# Side-chain preferences at an antibody interface with RidA

The target is RidA, an enamine deaminase from Actinomycetes. The site is a largely helical surface, bordered by loops, on which hydrophobic and charged side chains lie close together. The binder is an antibody Fv with a heavy and a light chain. All structures and binding effects described here are computed, and none has been tested by experiment.

Target sequence: MSTQMPEGRISSGGPWEDRYGYARAVVAGPHVLVSGCTATVGGEVQHVGDAYQQTLTAFSIALDAVEKAGTTRADVVRTRLYVVNAGDFDAVGKAHGEIFGDVRPVCTSVQVAGLVDERMLVEVEVEAYRPVERGSDED

Starting design: VH: QVQLVQSGAEVKKPGASVKVSCKAFGYILILYYMHWVRQAPGQGLEWVGWIDNRDGDTNYAQKFQGRVTMTRDTSISTAYMELSRLRSDDTAVYYCARSSIVYGDHDIWGQGTMVTVSS VL: DIQMTQSPSSVSASVGDRVTIACRASESVKNYLNWYQQRPGKAPQLLIYAANLLQSGVPSRFSGSGSGTDFTLTINSLQPEDFATYYCQQTYEIPFTFGGGTKLEIK

Predicted complex (target, then binder):
């Protein structure tokens, strides 16, 4: 059922992707675009009250999609961080730095009024860029 | 690039303990779970347990509860499995395998560590 | 514990054949079902995750289907390098149990 996605889409197999018509990630030429991720695993928000851990979890989910799209953490060129509480920016930034300090993507971090569940403190977006893939023969 | 490299083969007597290491290369250890899976000679795969490298939380299959300890040292990107009170039926190849936190899919495996328990 | 039963335990087939391998869970695992290939003397390699999603780098002749309790791995146009043992694994609840394996013999 969920295998009927257009070319260049990565599915996480979740029920909401089919219901609301979105993919976990899209490969569009050299771009890999990852849907917003929160610290939600198996439908349950993880690490309630802990923005640092939620950021690590959200990026772990996003980077799984980056790898499944055939790219790596090193290919990430842009991150976006949507933070509910201004007091959490330092914790979120610390987690970002631990993950991407050696990659140095461009980054936007903004405060938002809220996310779809009040236990969610941060949502992240990731974009990777891959040049023309070497080794593509007659596919 | 991304790979898991395990410590070398071990020969142990019944009653002893063994500690196998699994060093991660090419990725950030704390973003993934680490699983341990064993395979006795000529047999199938058996899940032993997992560790969440972010906080060190562990979960073990019931048959290993009380005999296995999984740990990690994030400063050297290394996970460990220690199995105590070894029996001859613990003879197996022990694999480490990482997974994302989403599906538990074991996408990268170590090369395996043969542990032989001889009476 | 959720028990995973694979069938057949072994199969012989020729290059170019279509092969199917079944995996049945003792209770629903939804789509938390993975398939692995293990060549002799080697560690397993992930083929399929979430029941039907193809791992990056795996040839498109491999596909997975099913949900709940009944799952199938299909290999279209069998190649000589597909000689291996195949395992399913559920990751719905601990312990994350494997099926007993299916040994695929070519010719």
């Amino acid at each position: 059922m969920s295998t009927q996605m257009p070319e260049g889409r990565i599915s996480s197999g979740g029920p909401w992707e089919d219901r609301y018509g979105y993919a976990r990630a899209v490969v569009a030429g050299p771009h890999v675009l990852v849907s917003g991720c929160t610290a939600t695993v198996g439908g349950e928000v993880q690490h309630v009250g802990d923005a640092y851990q939620q950021t690590l979890t959200a990026f772990s989910i996003a980077l799984d999609a980056v790898e499944k799209a055939g790219t790596t953490r090193a290919d990430v060129v842009r991150t976006r961080l949507y933070v509910v509480n201004a007091g959490d920016f330092d914790a979120v930034g610390k987690a970002h730095g631990e993950i991407f300090g050696d990659v140095r993507p461009v980054c936007t971090s903004v405060q938002v009024a809220g996310l779809v569940d009040e236990r969610m403190l941060v949502e992240v977006e990731v974009e990777a860029y891959r040049p023309v893939e070497r080794g593509s023969d007659e596919d | 690039q991304v790979q898991l490299v395990q410590s070398g083969a071990e020969v142990k007597k019944p009653g002893a303990s063994v500690k196998v290491s699994c060093k991660a290369f090419g990725y950030i250890l704390i973003l993934y779970y680490m699983h341990w899976v064993r395979q006795a000679p000529g047999q199938g795969l058996e899940w032993v347990g997992w560790i969440d490298n972010r906080d060190g939380d562990t979960n073990y299959a019931q048959k290993f509860q009380g005999r296995v300890t999984m740990t990690r040292d994030t400063s050297i990107s290394t996970a460990y499995m220690e199995l105590s009170r070894l029996r001859s039926d613990d003879t197996a190849v022990y694999y480490c395998a990482r997974s994302s936190i989403v599906y538990g899919d074991h996408d990268i495996w170590g090369q395996g560590t043969m542990v032989t328990v001889s009476s | 514990d959720i028990q995973m039963t694979q069938s057949p335990s072994s199969v012989s087939a020729s290059v170019g054949d279509r092969v199917t391998i079944a995996c049945r869970a003792s209770e629903s695992v939804k789509n938390y079902l993975n398939w692995y290939q293990q060549r002799p003397g080697k560690a397993p390699q992930l083929l399929i995750y979430a029941a039907n999603l193809l791992q990056s780098g795996v040839p498109s002749r491999f596909s997975g289907s099913g949900s709940g309790t009944d799952f199938t791995l299909t290999i279209n146009s069998l190649q000589p390098e597909d000689f291996a043992t195949y395992y399913c694994q559920q990751t719905y609840e601990i312990p994350f149990t494997f099926g007993g394996g299916t040994k695929l013999e070519i010719k």

Numbering runs sequentially along each chain, and binder residues are marked heavy or light. Each trial is made on, and compared with, the best design so far, called the reference.

## The heavy-chain edge of the site

The first trial puts threonine in place of heavy Leu31, a CDR-H1 residue that rests against target Ser60 and Ile99 and forms a backbone hydrogen bond to Ser60. Predicted affinity is essentially unchanged, and the starting design remains the reference. Threonine keeps that bond and touches target Leu63 and Ile99, which may explain why it is tolerated despite hydrogen bonds lost elsewhere.

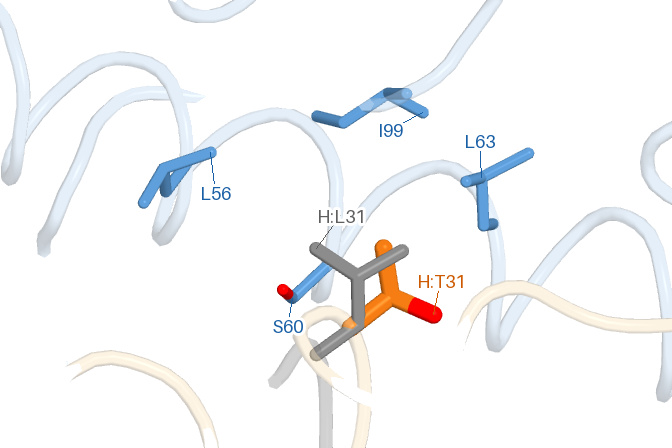
Threonine in place of heavy Leu31 near target Ser60, Leu63 and Ile99, with the old side chain gray, the new one orange and target residues blue. Here and below, any dashes link polar atoms that lie close in one sampled model; the text counts only contacts that most of the models share.

The next trial introduces glutamate in place of both heavy Ile28, which lies against target Arg73, and light Leu53, which contacts target Ser11 and Ser12. Predicted affinity falls. Heavy Glu28 forms a salt bridge with Arg73 but also approaches the negatively charged target Asp102, while light Glu53 only grazes Ser11. Repulsion, lost packing or both may outweigh the new ion pair.

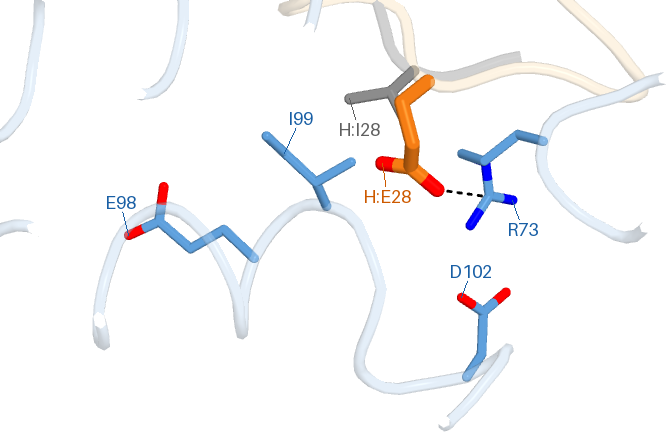
Glutamate in place of heavy Ile28, with target Arg73, Glu98, Ile99 and Asp102.

Tryptophan in place of heavy Ile28, beside target Arg73, is then combined with tyrosine in place of heavy Arg54, which hydrogen-bonds to target Thr57. The design ranks far lower and cannot be placed reliably on the target. The rings may be too bulky, but neither mutation can be blamed individually.

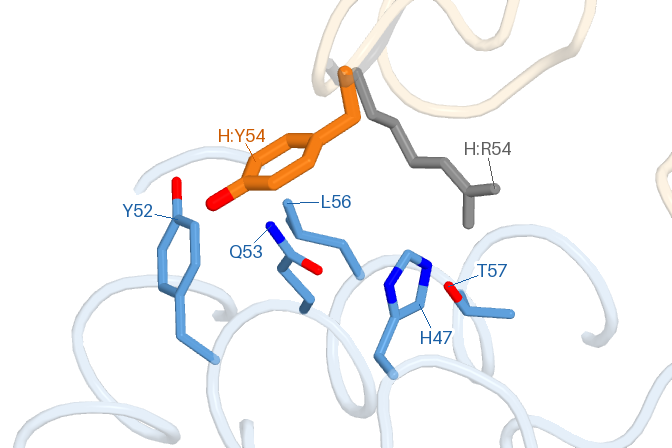
Tyrosine in place of heavy Arg54, near target His47, Gln53, Leu56 and Thr57.

## CDR-H3 and the surrounding loops

Heavy Tyr103 leans on target Ser12 and hydrogen-bonds to its backbone, while light Tyr32 just reaches target Gly42. With glutamate in place of heavy Tyr103 and arginine in place of light Tyr32, predicted affinity holds about level, and the reference stands. The binder shifts, and heavy Glu103 takes over from heavy Asp105 a salt bridge with target Lys68, although it sits near the acidic target Asp64. Light Arg32 finds no lasting partner. The exchanged interactions appear roughly to cancel.

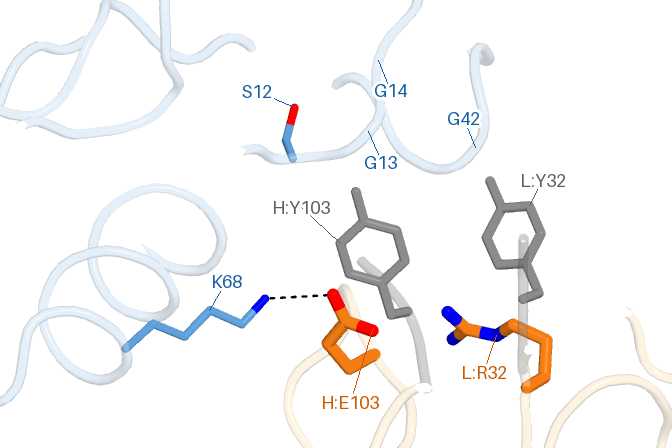
Glutamate in place of heavy Tyr103 and arginine in place of light Tyr32, with target Ser12, Gly42 and Lys68.

Another trial pairs histidine in place of heavy Ser100, which touches target Asp64, with serine in place of heavy Tyr103, the partner of target Ser12. The combination is computed to be strongly unfavorable, and no dependable binding mode emerges. Crowding by histidine and loss of the tyrosine ring are both possible causes.

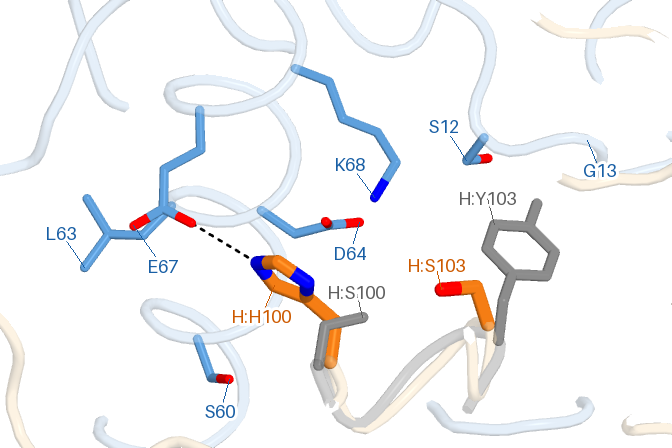
Histidine in place of heavy Ser100 and serine in place of heavy Tyr103, with target Ser12, Asp64 and Lys68.

Heavy Arg54 hydrogen-bonds to target Thr57, and heavy Arg98 forms a salt bridge with target Glu67. With threonine in place of each, predicted affinity decreases sharply. The binder's position becomes uncertain, perhaps because two long, positive side chains are removed together from a binder facing several acidic residues.

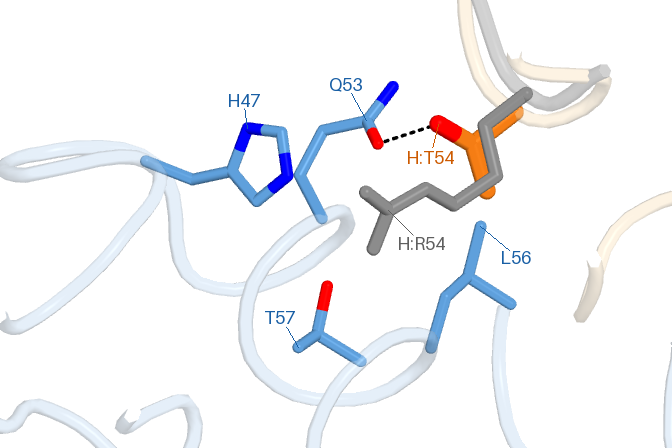
Threonine in place of heavy Arg54, beside target His47, Gln53, Leu56 and Thr57.

Next come phenylalanine in place of heavy Ile101 and arginine in place of heavy Asp105. The isoleucine nestles among target Val41, Thr57, Ser60 and Ile61, and the aspartate pairs with target Lys68 near Asp64. These mutations are expected to reduce affinity greatly, and they yield no trustworthy model of the complex. The ring may overfill its space, or the reversed charge may repel Lys68.

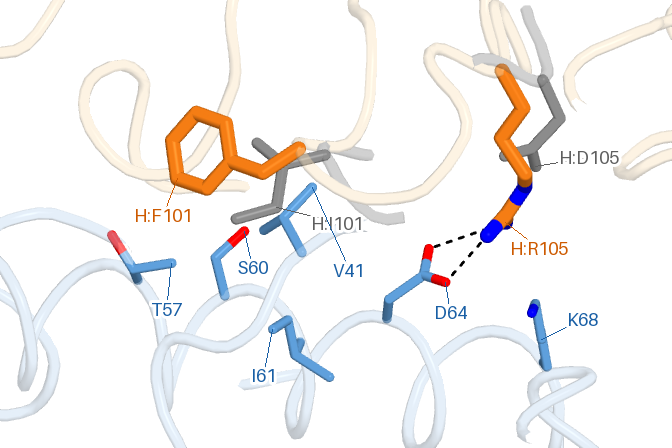
Phenylalanine in place of heavy Ile101 and arginine in place of heavy Asp105, with target Val41, Ile61, Asp64 and Lys68.

Serine in place of light Asn52 alters a CDR-L2 residue with no persistent target contact. The design ranks about the same and is not retained. Serine is equally disengaged, which probably accounts for the result.

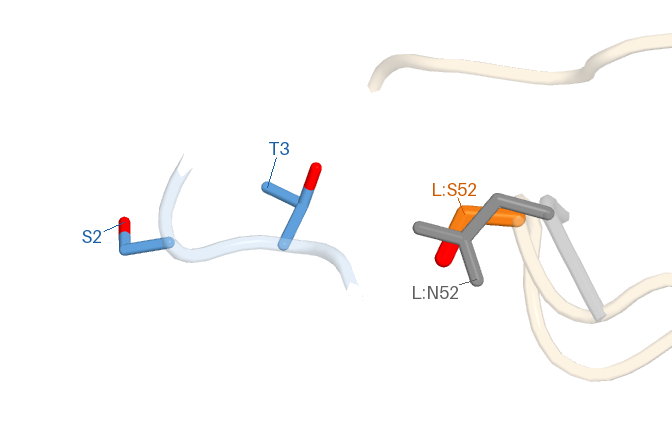
Serine in place of light Asn52, shown with target Ser2 and Thr3.

## Across the heavy-chain loops

Two earlier mutations now appear together: glutamate in place of heavy Ile28, at target Arg73, and threonine in place of heavy Leu31, at target Ser60 and Ile99. Predicted affinity falls steeply, and the binder has no well-defined placement. Because the threonine was tolerated alone, the glutamate is implicated, either by itself or through the joint loss of two hydrophobic side chains from one loop.

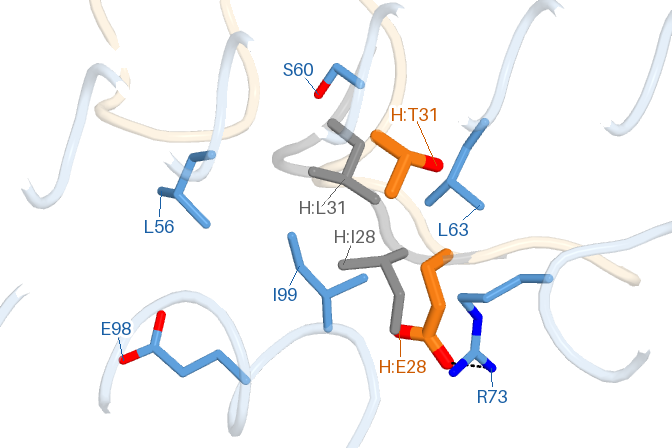
Glutamate in place of heavy Ile28 and threonine in place of heavy Leu31, with target Ser60, Arg73 and Ile99.

Phenylalanine in place of heavy Tyr103, which hydrogen-bonds to the target Ser12 backbone, is tried with methionine in place of heavy Gly104, which has no stable contact. Predicted affinity rises, and both mutations enter the reference. The ring loses the hydrogen bond but lies against target Ser12 and Gly13, while methionine remains unengaged. A less polar ring may be easier to bury, although replacing glycine could also stiffen the loop, and the trial cannot separate these effects.

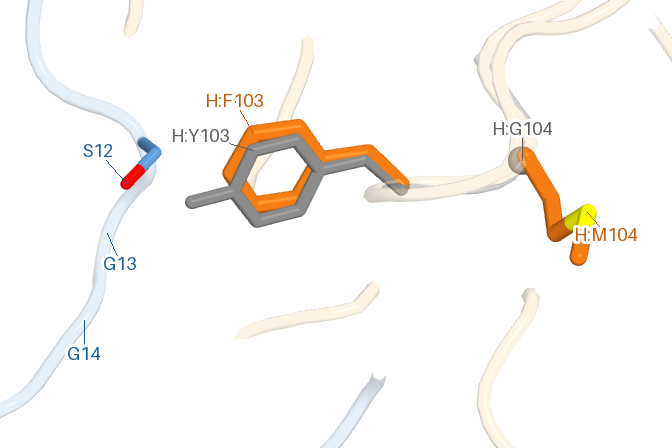
Phenylalanine in place of heavy Tyr103 and methionine in place of heavy Gly104, with target Ser12, Gly13 and Gly14.

In this reference, heavy Arg54 hydrogen-bonds to target Gln53 and Thr57 and touches Leu56. Methionine in place of heavy Arg54 is computed to be favorable and is carried forward. It gives up the hydrogen bonds and settles against target His47, Gln53 and Leu56. A flexible nonpolar chain probably covers this patch without the cost of stripping water from a charged group.

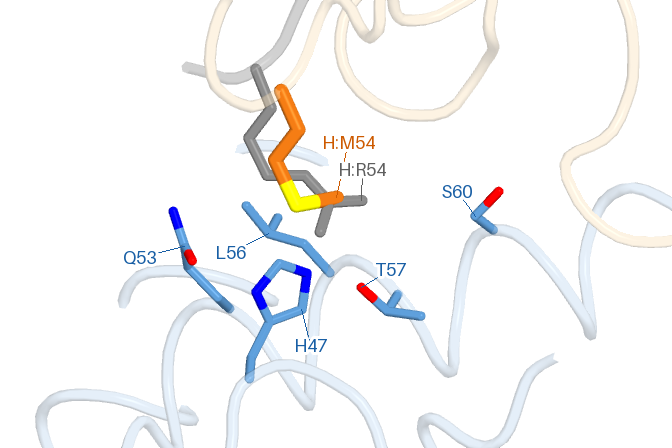
Methionine in place of heavy Arg54, among target His47, Gln53, Leu56 and Thr57.

## The light-chain periphery and the heavy-chain contacts

Proline in place of light Ile94 changes a CDR-L3 position that does not regularly meet the target. Predicted affinity scarcely moves, and the reference is kept. Proline also makes no lasting contact, suggesting that this position lies outside the interface.

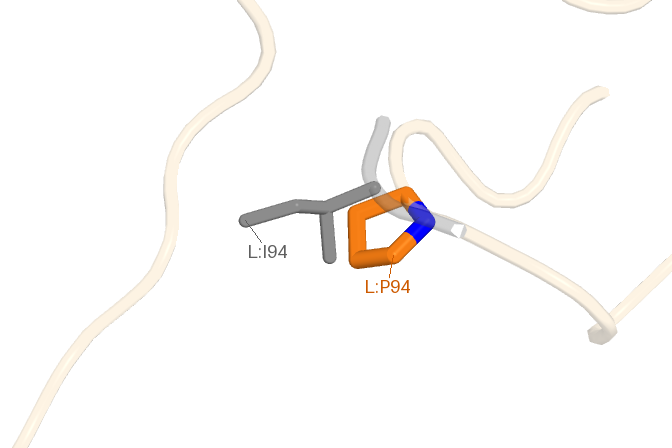
Proline in place of light Ile94, with no target residue close enough to draw.

The following trial puts leucine in place of both heavy Ile30, which touches target Leu56, and heavy Phe103, here against target Ser12 and Lys68. The design ranks lower. Heavy Leu30 preserves the Leu56 contact, whereas heavy Leu103 keeps Ser12 but loses Lys68. Reduced coverage at position 103 is a plausible cause, though the change at position 30 may contribute.

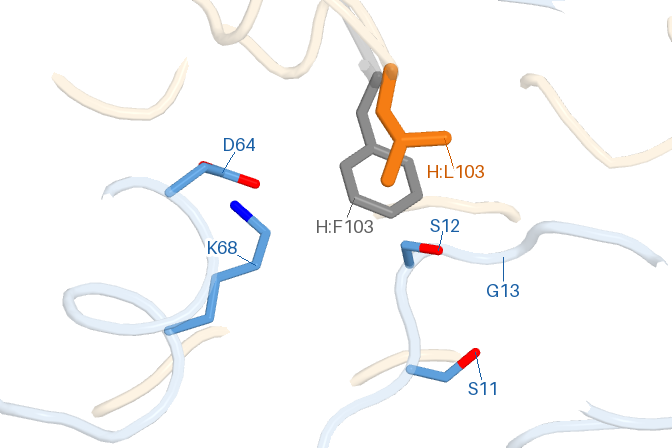
Leucine in place of heavy Phe103, near target Ser12, Gly13 and Lys68.

Serine in place of light Lys30 accompanies aspartate in place of light Glu93, and neither original residue consistently reaches the target. The pair is computed to be about neutral and is set aside. The replacements are likewise out of steady contact, probably too remote to matter.

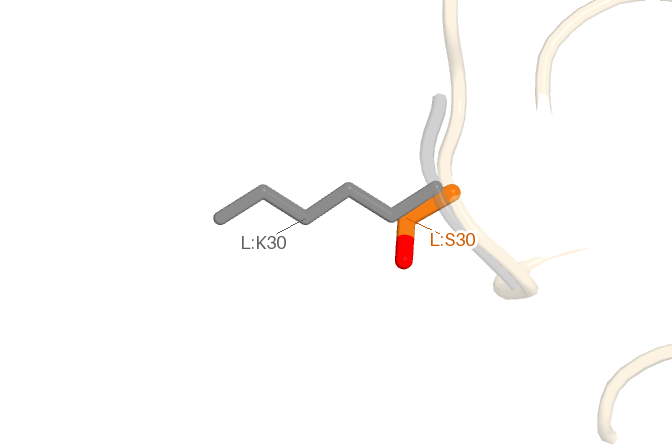
Serine in place of light Lys30, with no target residue near enough to be shown.

## CDR-H2 and the third loops

Isoleucine in place of heavy Met54, which contacts target His47, Gln53 and Leu56, is combined with valine in place of light Thr91, which has no regular target partner. Predicted affinity increases, and this design becomes the reference. Isoleucine covers target Gln53, Leu56 and Thr57, while valine stays clear of stable contact. Elsewhere, heavy Ile28 gains target Ile99 and heavy Val102 gains target Ser12, but heavy Leu31 loses target Leu56, and heavy Tyr32 and Arg98 lose their polar links to target Glu67. Better overall packing may compensate, although neither mutation can be credited alone.

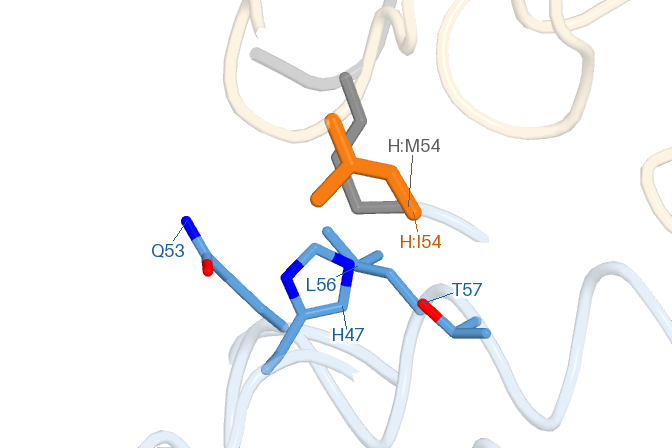
Isoleucine in place of heavy Met54, with target His47, Gln53, Leu56 and Thr57.

Heavy Phe103 now spans target Ser12, Gly13 and Lys68. Arginine in place of this phenylalanine is expected to reduce affinity. It only brushes target Asp64, and heavy Val102 loses its contact with Ser12. The likely cost is lost ring packing, perhaps compounded by a positive charge near Lys68.

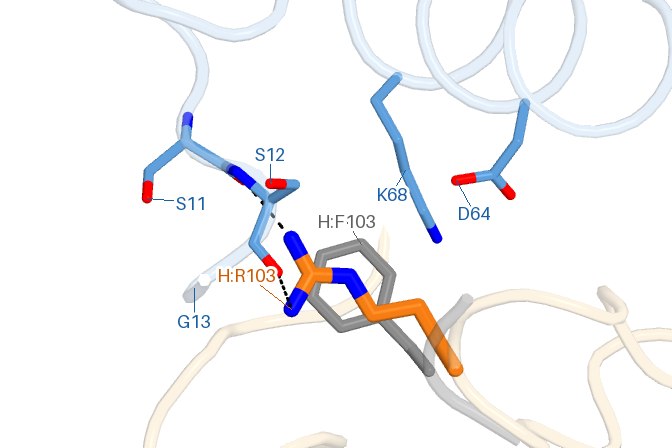
Arginine in place of heavy Phe103, with target Ser12, Gly13, Asp64 and Lys68.

Serine in place of heavy Asp55 shortens a side chain that rests on target His47. Predicted affinity stays much the same, so the reference is retained. Serine only skims target His47 and Gln53, but heavy Asp52 gains a hydrogen bond to His47 that may offset the loss.

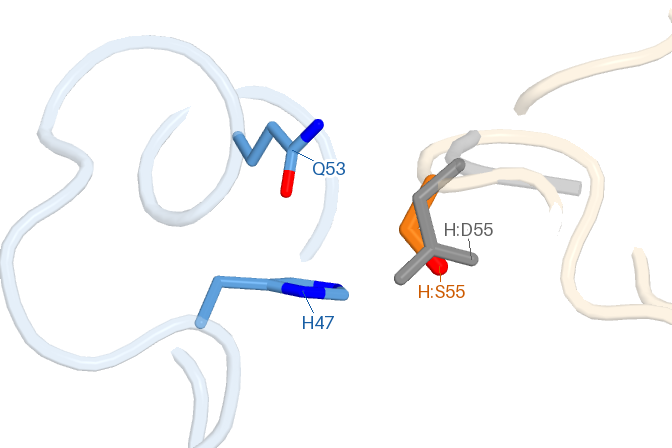
Serine in place of heavy Asp55, beside target His47 and Gln53.

## The interface as a whole

The best design carries isoleucine in place of heavy Arg54, phenylalanine in place of heavy Tyr103, methionine in place of heavy Gly104 and valine in place of light Thr91. It ranks far higher than the starting design, and its interface is predicted with confidence.

Final design: VH: QVQLVQSGAEVKKPGASVKVSCKAFGYILILYYMHWVRQAPGQGLEWVGWIDNIDGDTNYAQKFQGRVTMTRDTSISTAYMELSRLRSDDTAVYYCARSSIVFMDHDIWGQGTMVTVSS VL: DIQMTQSPSSVSASVGDRVTIACRASESVKNYLNWYQQRPGKAPQLLIYAANLLQSGVPSRFSGSGSGTDFTLTINSLQPEDFATYYCQQVYEIPFTFGGGTKLEIK

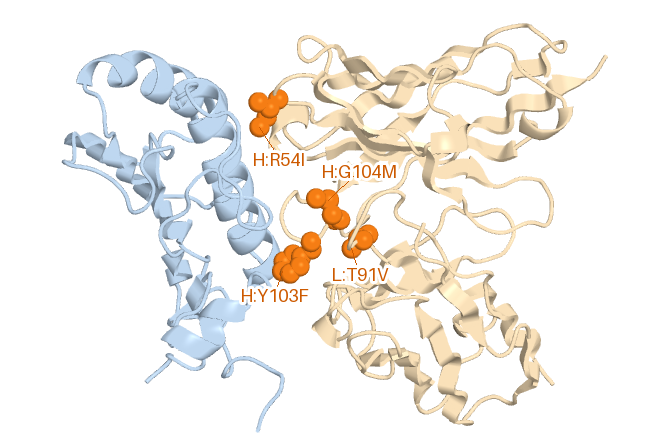
The whole final complex, with the target pale blue, the binder pale orange and side chains that differ from the start as orange spheres.

The predictions favor an interface carried mainly by nonpolar heavy-chain residues. Heavy position 54 suits a medium-sized hydrophobic side chain against target Gln53 and Leu56. Heavy position 103 does best with phenylalanine, tested alongside heavy Met104, over target Ser12, Gly13 and Lys68. Heavy Ile28, Ile30 and Leu31 cover target Arg73, Leu56, Ser60 and Ile99, while heavy Ile101 and Val102 meet target Ile61. The small heavy Ser100 fits beside target Asp64, and heavy Asp105 supplies a salt bridge to Lys68, which light Tyr49 also touches. Polar links to target Glu67 appear dispensable, and peripheral light-chain mutations on their own change little.

The predictions disfavor arginine at heavy position 103 and, less directly, glutamate at heavy position 28. Evidence from paired mutations also advises caution with bulky rings at heavy positions 28, 54, 100 and 101, serine or leucine at 103, threonine at 54 and 98, and charge reversal at 105.